# Mutating a minibinder against fructose-2,6-bisphosphatase

The target is fructose-2,6-bisphosphatase from Actinomycetota.

Target sequence: MILLIRHGQTASNRDGLLVGRIDPPLTELGEAQAQRLGARLQGSNPAFILSSPLSRARQTADAIAASTGSTVEIEDRLVEMNYGEWDGTPIADVPIEVWRQWRSDPEFKPPGGESLHDVSRRVGLLMGELLLSDDLAIVVSHVSPIKAALTWALGAPDQMVWRMFIDVASISSIGMRQGAPCMLGFNETAHLL

Starting binder: SEEQQAADMAFALEGLRRELRSLERDAEAAGGVEGLSPDARRFLSNVAEDLAQVEEAIRTGASSEVKDELIVKAAQLMHQYF

The predicted pose of the binder on its target:
Amino acid sequence: MILLIRHGQTASNRDGLLVGRIDPPLTELGEAQAQRLGARLQGSNPAFILSSPLSRARQTADAIAASTGSTVEIEDRLVEMNYGEWDGTPIADVPIEVWRQWRSDPEFKPPGGESLHDVSRRVGLLMGELLLSDDLAIVVSHVSPIKAALTWALGAPDQMVWRMFIDVASISSIGMRQGAPCMLGFNETAHLL
Amino acid sequence: SEEQQAADMAFALEGLRRELRSLERDAEAAGGVEGLSPDARRFLSNVAEDLAQVEEAIRTGASSEVKDELIVKAAQLMHQYF
């Protein structure tokens, strides 16, 4: 079974910035969210915790590791989508044509960036590898990779990502059912209340 | 399709409402809107304005072209892409 965890809040999330490969740390609230994730997952006994290399994901994963007694391994395939030249830009300042292309064409790439299909490919490979075992894997990542993982589990087209809400510090889950990947949980936030 | 557009408008409506609620909680934690950074205040204003346009378009039965524009603009402003 795979638990998919979005990192806690950062200041760039509040400021409406396009946060891909820029590396803001957690806010005080984000740190509190990470502690609540640690408490929620205490006693789960994961075989391993995988984290995106970015600080916001590592800080969240470290809080979970402290509560579970597990170690964190870095998994580069969990990194957020590369927004290229638009990375760190206020989202309102990105041309509307770019958003139109992202929604309509999964192969569209911002200059120097990744497409939705690029993210789906790298994440789908990882999900397939992790589901070869019955072990519990905790995966700490970002909104685009988590949506891609859930889309992969559903056997849905890449554009399904435009119809998902994944809150900061939420828990979603994937497992095997009747020989196929299955979404077992989606955007659970009760631990944050 | 007309059914698909209606679904996309409903998703845009709910997404912008969620985003606005999140930003309003951040403002409250900062001691009011004036406690937010200039960028956060601008983002809050943009989300509120776009939500009002989506609500108006649903209420008045705006053209298919207007609805498609609002769907793309909502995707741009929703926090889910960061």

Every structure and outcome here is a prediction, with no binding measurement behind it.

## Round 1: D26E/Q76R/H79F

The starting binder is the first template, the best design so far. Its Asp26 hydrogen-bonds to target Gln9 and touches Arg14. On helix 3, Gln76 bonds to the backbone of target Ile91 and Val94 and touches Trp99, while His79 grazes target Arg6 and Asn13.

Predicted affinity hardly changes, and the template stays. Glu26 forms a salt bridge with target Arg14, and Phe79 reaches target Tyr83, Trp99 and Trp162. Arg76 loses the backbone bonds, perhaps offsetting these gains.

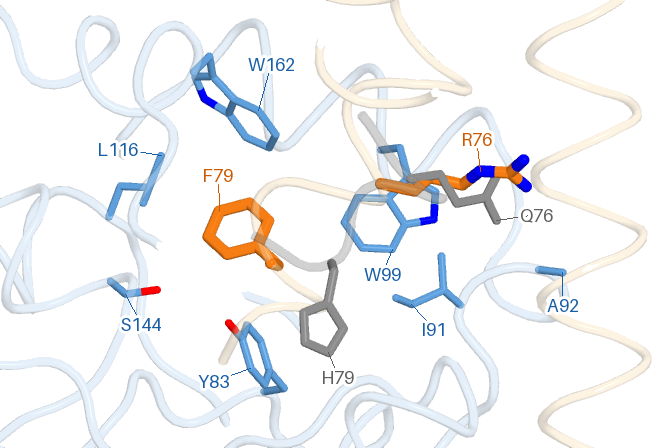
H79F and Q76R near target Tyr83, Ile91, Trp99 and Trp162, with old side chains (gray) overlaid on the new pose, new ones orange and target residues blue. Each close-up shows one of several predicted models, with close polar atoms joined by dashes; the text counts only contacts that most of the models share.

## Round 2: D39K/L77E

Binder Asp39 lies against the like-charged target Asp15, and Leu77 brushes target Ile91 and Ala92.

The calculation strongly disfavors the pair. No reliable pose emerges, so contacts cannot explain why.

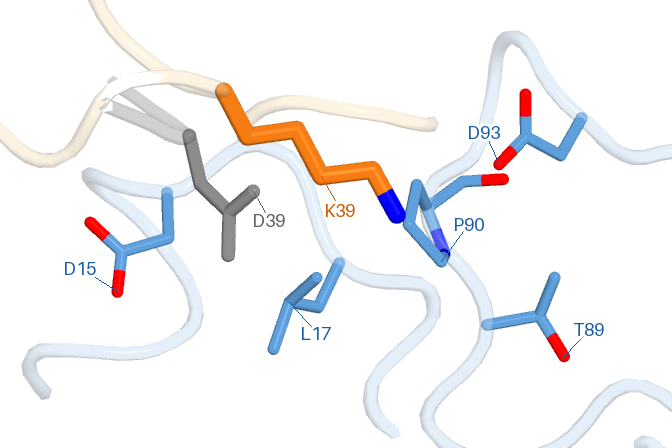
D39K overlaid on the template's pose, near target Asp15 and Asp93.

## Round 3: K73R/Q76R

Binder Lys73 skims target Ile96, and Gln76 bonds to the target backbone.

Predicted affinity stays about level, and neither mutation is kept. Arg73 rests on target Ile96 and Arg76 on target Trp99, suggesting an even trade of hydrogen bonds for packing.

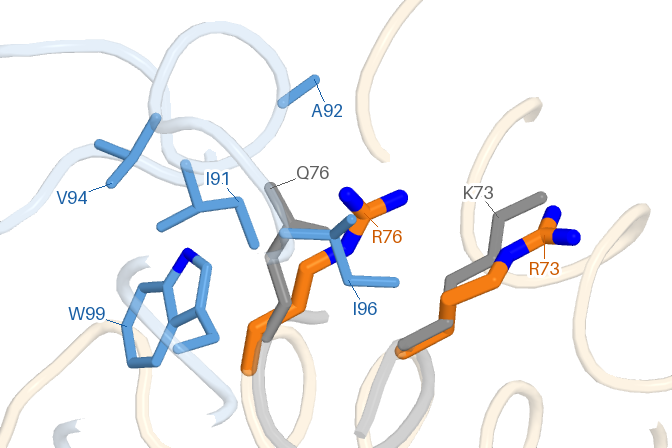
K73R and Q76R beside target Ile96 and Trp99.

## Round 4: E14D/I71E/Y81E

Binder Glu14 has no stable contact, Ile71 grazes target Arg103, and Tyr81 leans on target Trp162.

Predicted affinity decreases sharply. Although Glu71 gains a salt bridge to target Arg103, Glu81 lies against target Trp99 and Trp162. Shielding a carboxylate from water among these rings is probably costly.

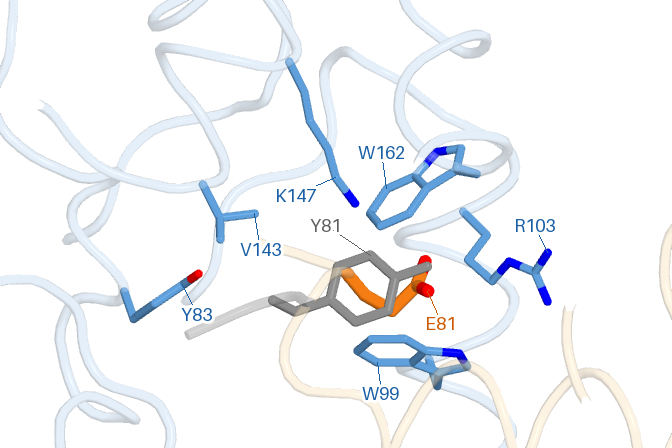
Y81E near target Trp99 and Trp162.

## Round 5: G15F/F43N

Binder Gly15 just reaches target Phe165, while Phe43, on helix 2, covers target Asp15 and Gly16.

This variant is heavily disfavored by the calculation. Phe15 meets target Phe165 and Asn43 bonds to the backbone of target Arg14, but binder Phe11 loses target Arg163 and Met164. Added bulk may displace helix 1, and removing the ring at 43 may also cost.

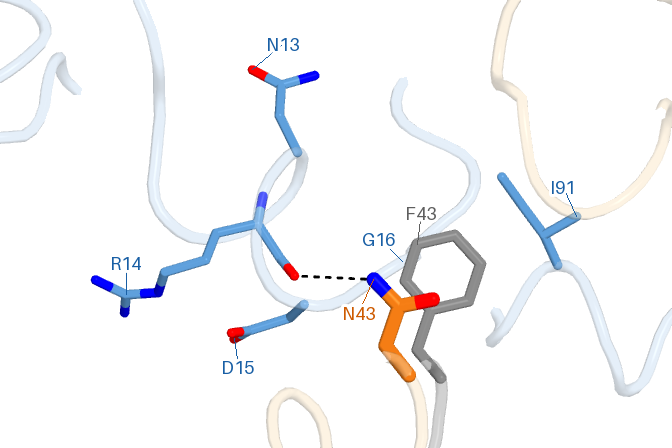
F43N beside target Arg14, Asp15 and Gly16.

## Round 6: E19L/Q76R

Binder Glu19, on helix 1, has no lasting target contact. Gln76 bonds to the backbone of target Ile91 and Val94.

Predicted affinity increases, and this variant becomes the template. Arg76 lies along target Ile91 and Trp99. Binder Lys73 and Gln80 gain packing against target Ile96 and Ile91, respectively, and the Tyr81 backbone bonds to target Arg6. Leu19 stays off the target but might stabilize its helix. Since Q76R brought no gain with earlier partners, the benefit may lie in E19L or the combination.

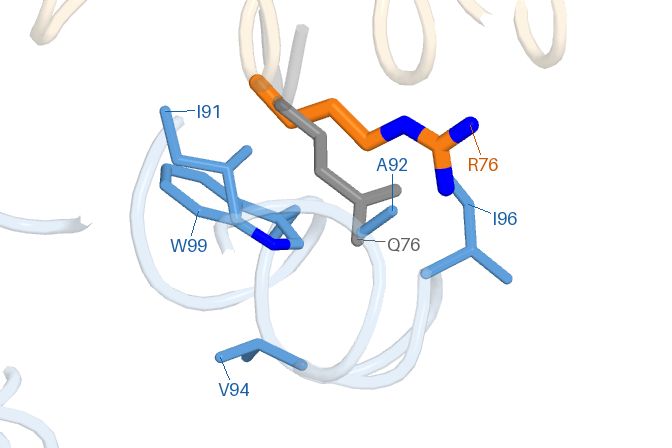
Q76R beside target Ile91 and Trp99.

## Round 7: F11Y/L23S

On helix 1, Phe11 contacts target Trp162 through Phe165, and Leu23 brushes target Arg14.

A large decrease in predicted affinity follows. Tyr11 bonds to the backbone of target Met164 but loses Trp162, and Ser23 has no stable contact. Contacts also shift on the other helices, suggesting that the binder sits differently.

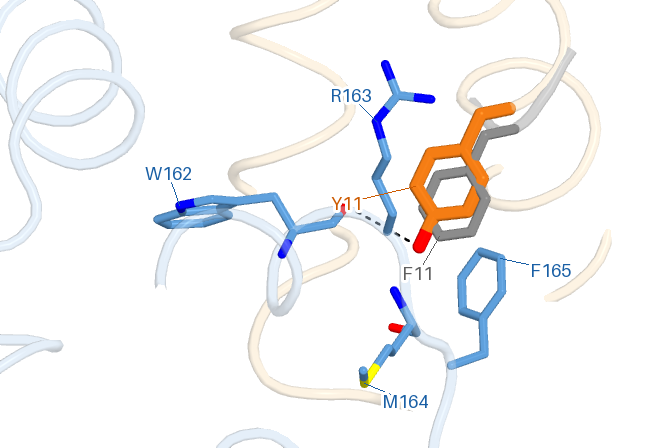
F11Y against target Trp162 through Phe165.

## Round 8: R18N/A40S

Binder Arg18 rests on target Phe165, and Ala40 lightly touches target Arg14 and Asp15.

The calculation disfavors this pair by a wide margin. Ser40 hydrogen-bonds to both target neighbors, but Asn18 loses Phe165, and binder Ala75 leaves target Trp162. The new bonds, which compete with water, may not repay the lost packing.

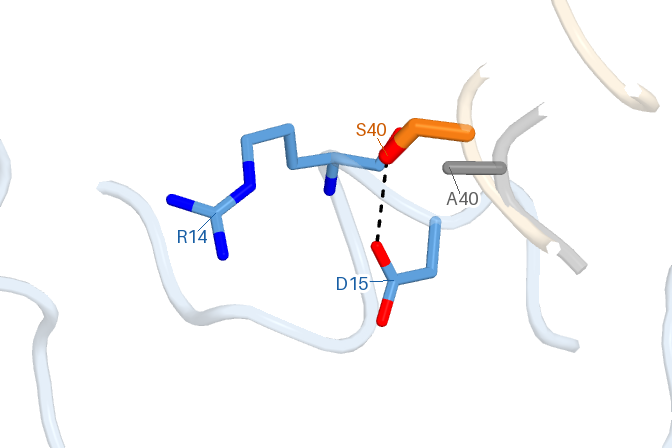
A40S beside target Arg14 and Asp15.

## Round 9: L23M/A75D

Binder Leu23 skims target Arg14, and Ala75 sits against target Trp162.

Predicted affinity decreases. Met23 makes no lasting contact, while Asp75 exchanges the tryptophan for a salt bridge with target Arg103. A small nonpolar group probably suits this spot better.

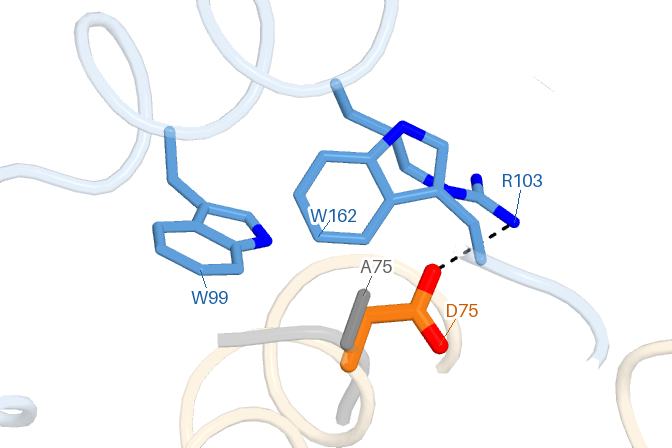
A75D near target Trp99, Arg103 and Trp162.

## Round 10: D8N/L23F/I71V

Binder Asp8 forms salt bridges with target Arg103 and Arg163. Leu23 and Ile71 graze target Arg14 and Arg103, respectively.

The set is disfavored by the calculation. Phe23 settles against target Arg14 and Val71 changes little, but neutral Asn8 loses both bridges, a possible contributor.

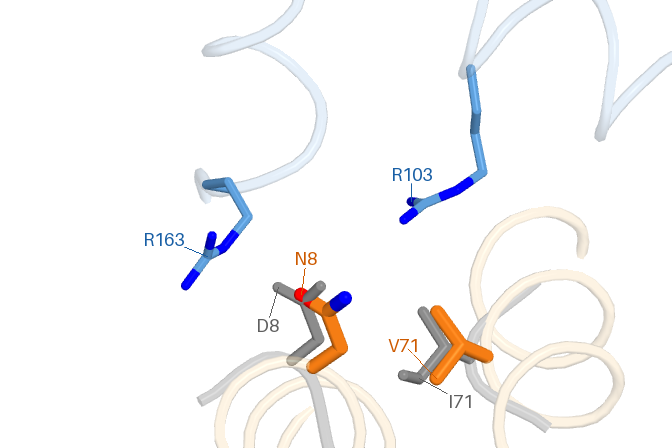
D8N and I71V near target Arg103 and Arg163.

## Round 11: D8S/A40S/Y81F

Binder Asp8 pairs with the two target arginines, Ala40 brushes target Asp15, and Tyr81 touches target Asn13.

Predicted affinity decreases steeply. Ser40 bonds to target Asp15, but Ser8 loses the bridges, and Phe81 leaves target Asn13 while keeping its backbone bond to Arg6. Either loss could contribute.

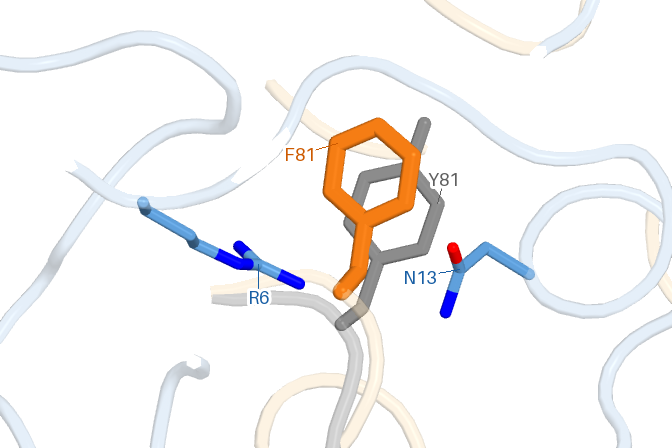
Y81F near target Arg6 and Asn13.

## Round 12: S37V/V72I/R76W

Ser37, in a binder loop, hydrogen-bonds to target Asp15. Val72 nestles against target Ile96, Trp99 and Arg100, and Arg76 against target Ile91 and Trp99.

The calculation strongly disfavors the combination. Val37 loses the bond, Ile72 leaves target Ile96, and Trp76 shifts toward target Tyr83 and Trp102. The bulkier residues may unseat helix 3.

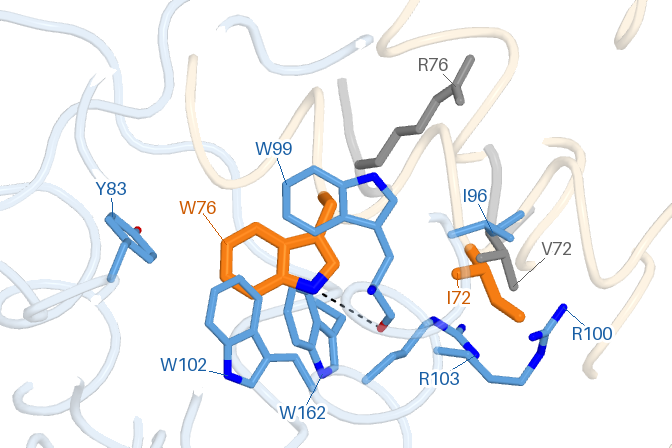
V72I and R76W among target Tyr83, Ile96, Trp99 and Trp102.

## Round 13: F11H/R42W/R76F

Binder Phe11 covers target Trp162 through Phe165, Arg42 pairs with target Asp93, and Arg76 touches target Ile91 and Trp99.

Here predicted affinity decreases greatly. The binder cannot be placed with confidence, leaving the cause unresolved.

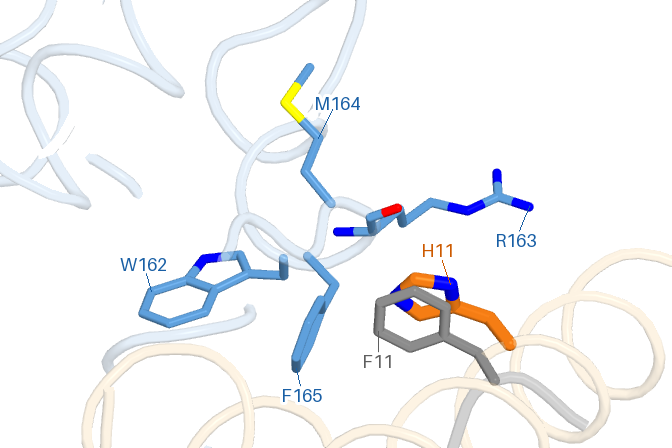
F11H with target Trp162 through Phe165.

## Round 14: D8E/F11A/A40Q

Binder Asp8 and Phe11 engage the patch around target Arg163, while Ala40 grazes target Arg14 and Asp15.

These mutations are heavily disfavored by the calculation. Gln40 rests on target Asp15, which loses its bond to binder Ser37, and neither Glu8 nor Ala11 holds a contact. Disturbing both patches at once may be the cost.

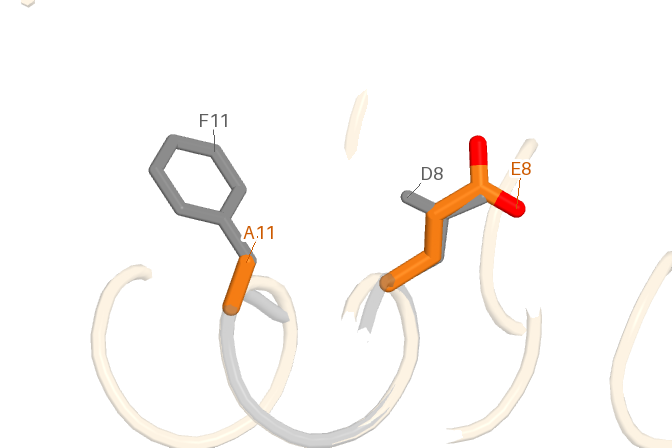
D8E and F11A, with the old binder overlaid on the new pose and no target residue close enough to draw.

## Round 15: F11P/L77M/Q80A

Binder Phe11 lies on target Trp162 through Phe165, Leu77 skims target Ile91, and Gln80 hydrogen-bonds with target Arg6, Val19 and Tyr83.

Predicted affinity is essentially unchanged, so the template stands. Pro11 makes no stable contact, and binder Asp8 and Arg18 lose theirs. Met77 meets target Ala92, Ala80 touches target Gly16 and Ile91, and binder Asp68 pairs with target Arg100. Gains along helix 3 may compensate, implying that the helix 1 contacts are replaceable.

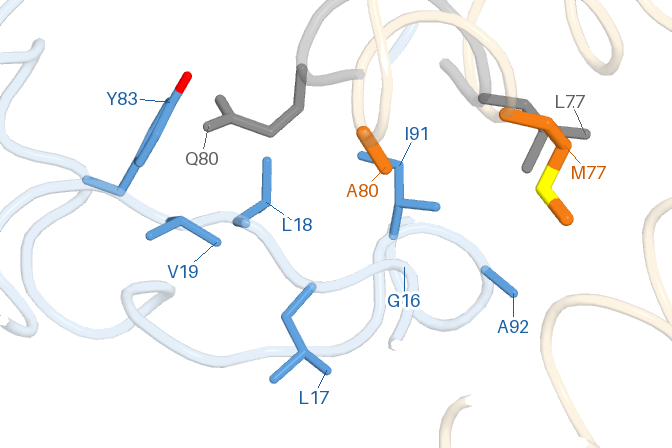
L77M and Q80A near target Gly16, Ile91 and Ala92.

## Round 16: Q4E/D50V/H79F

Binder Gln4 brushes target Arg163, Asp50 has no lasting contact, and His79 rests on target Trp162.

The calculation favors this variant, which becomes the template. Glu4 and Val50 add no contacts, whereas Phe79 fits among target Leu18, Tyr83, Trp99, Trp102 and Trp162. Binder Arg76 also gains a bond to the backbone of target Val94. Burying a nonpolar ring in this aromatic pocket is a plausible reason, although H79F is never tested alone and brought no net gain in round 1.

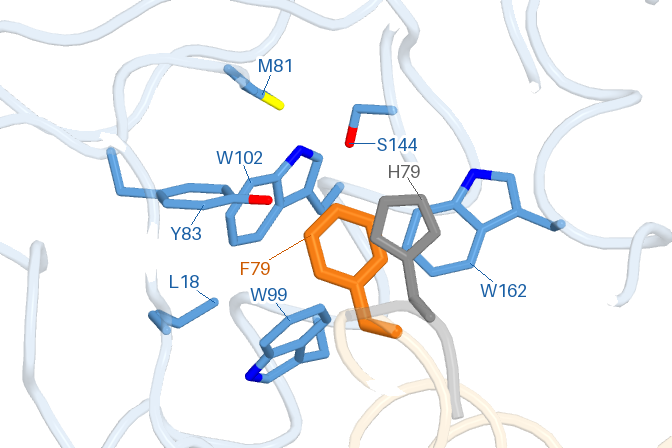
H79F among target Leu18, Tyr83, Trp99, Trp102 and Trp162.

## The resulting design: Q4E/E19L/D50V/Q76R/H79F

The best design combines rounds 6 and 16. Its predicted affinity is far above that of the starting binder, and its interface is modelled with confidence.

Final binder: SEEEQAADMAFALEGLRRLLRSLERDAEAAGGVEGLSPDARRFLSNVAEVLAQVEEAIRTGASSEVKDELIVKAARLMFQYF

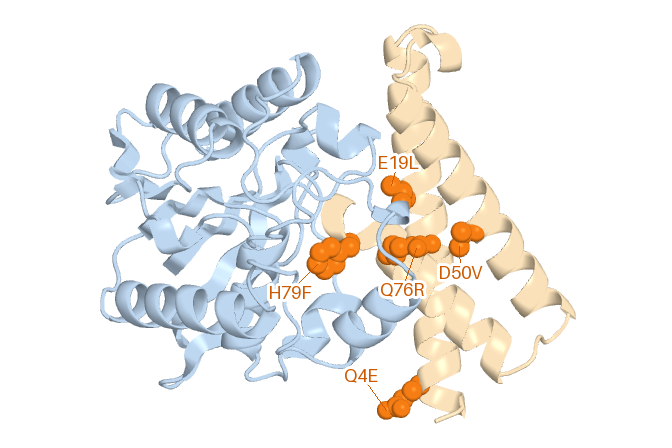
The final complex, with the target pale blue, the binder pale orange and mutated side chains as orange spheres.

## What this target wants from a binder

The predictions favor an interface carried by binder helix 3: a nonpolar ring at 79 in the aromatic pocket, compact nonpolar residues at 72 and 75 against target Trp99 and Trp162, and arginine at 76 along target Ile91. Binder Gln80 and Tyr81 add hydrogen bonds, though alanine is tolerated at 80 in one combination.

Elsewhere on the binder, they generally favor aspartate at 8 for the target's arginines, Phe11 and Arg18 against target Phe165, and Ser37 and Phe43 beside target Asp15. Nonpolar residues at 19 and 50 accompany the gains without steadily touching the target.

Because mutations always come in groups, the cautions are tentative. The predictions argue against acids at 75 or 81, combined extra bulk at 72 and 76, and giving up nonpolar packing merely to add a hydrogen bond or salt bridge.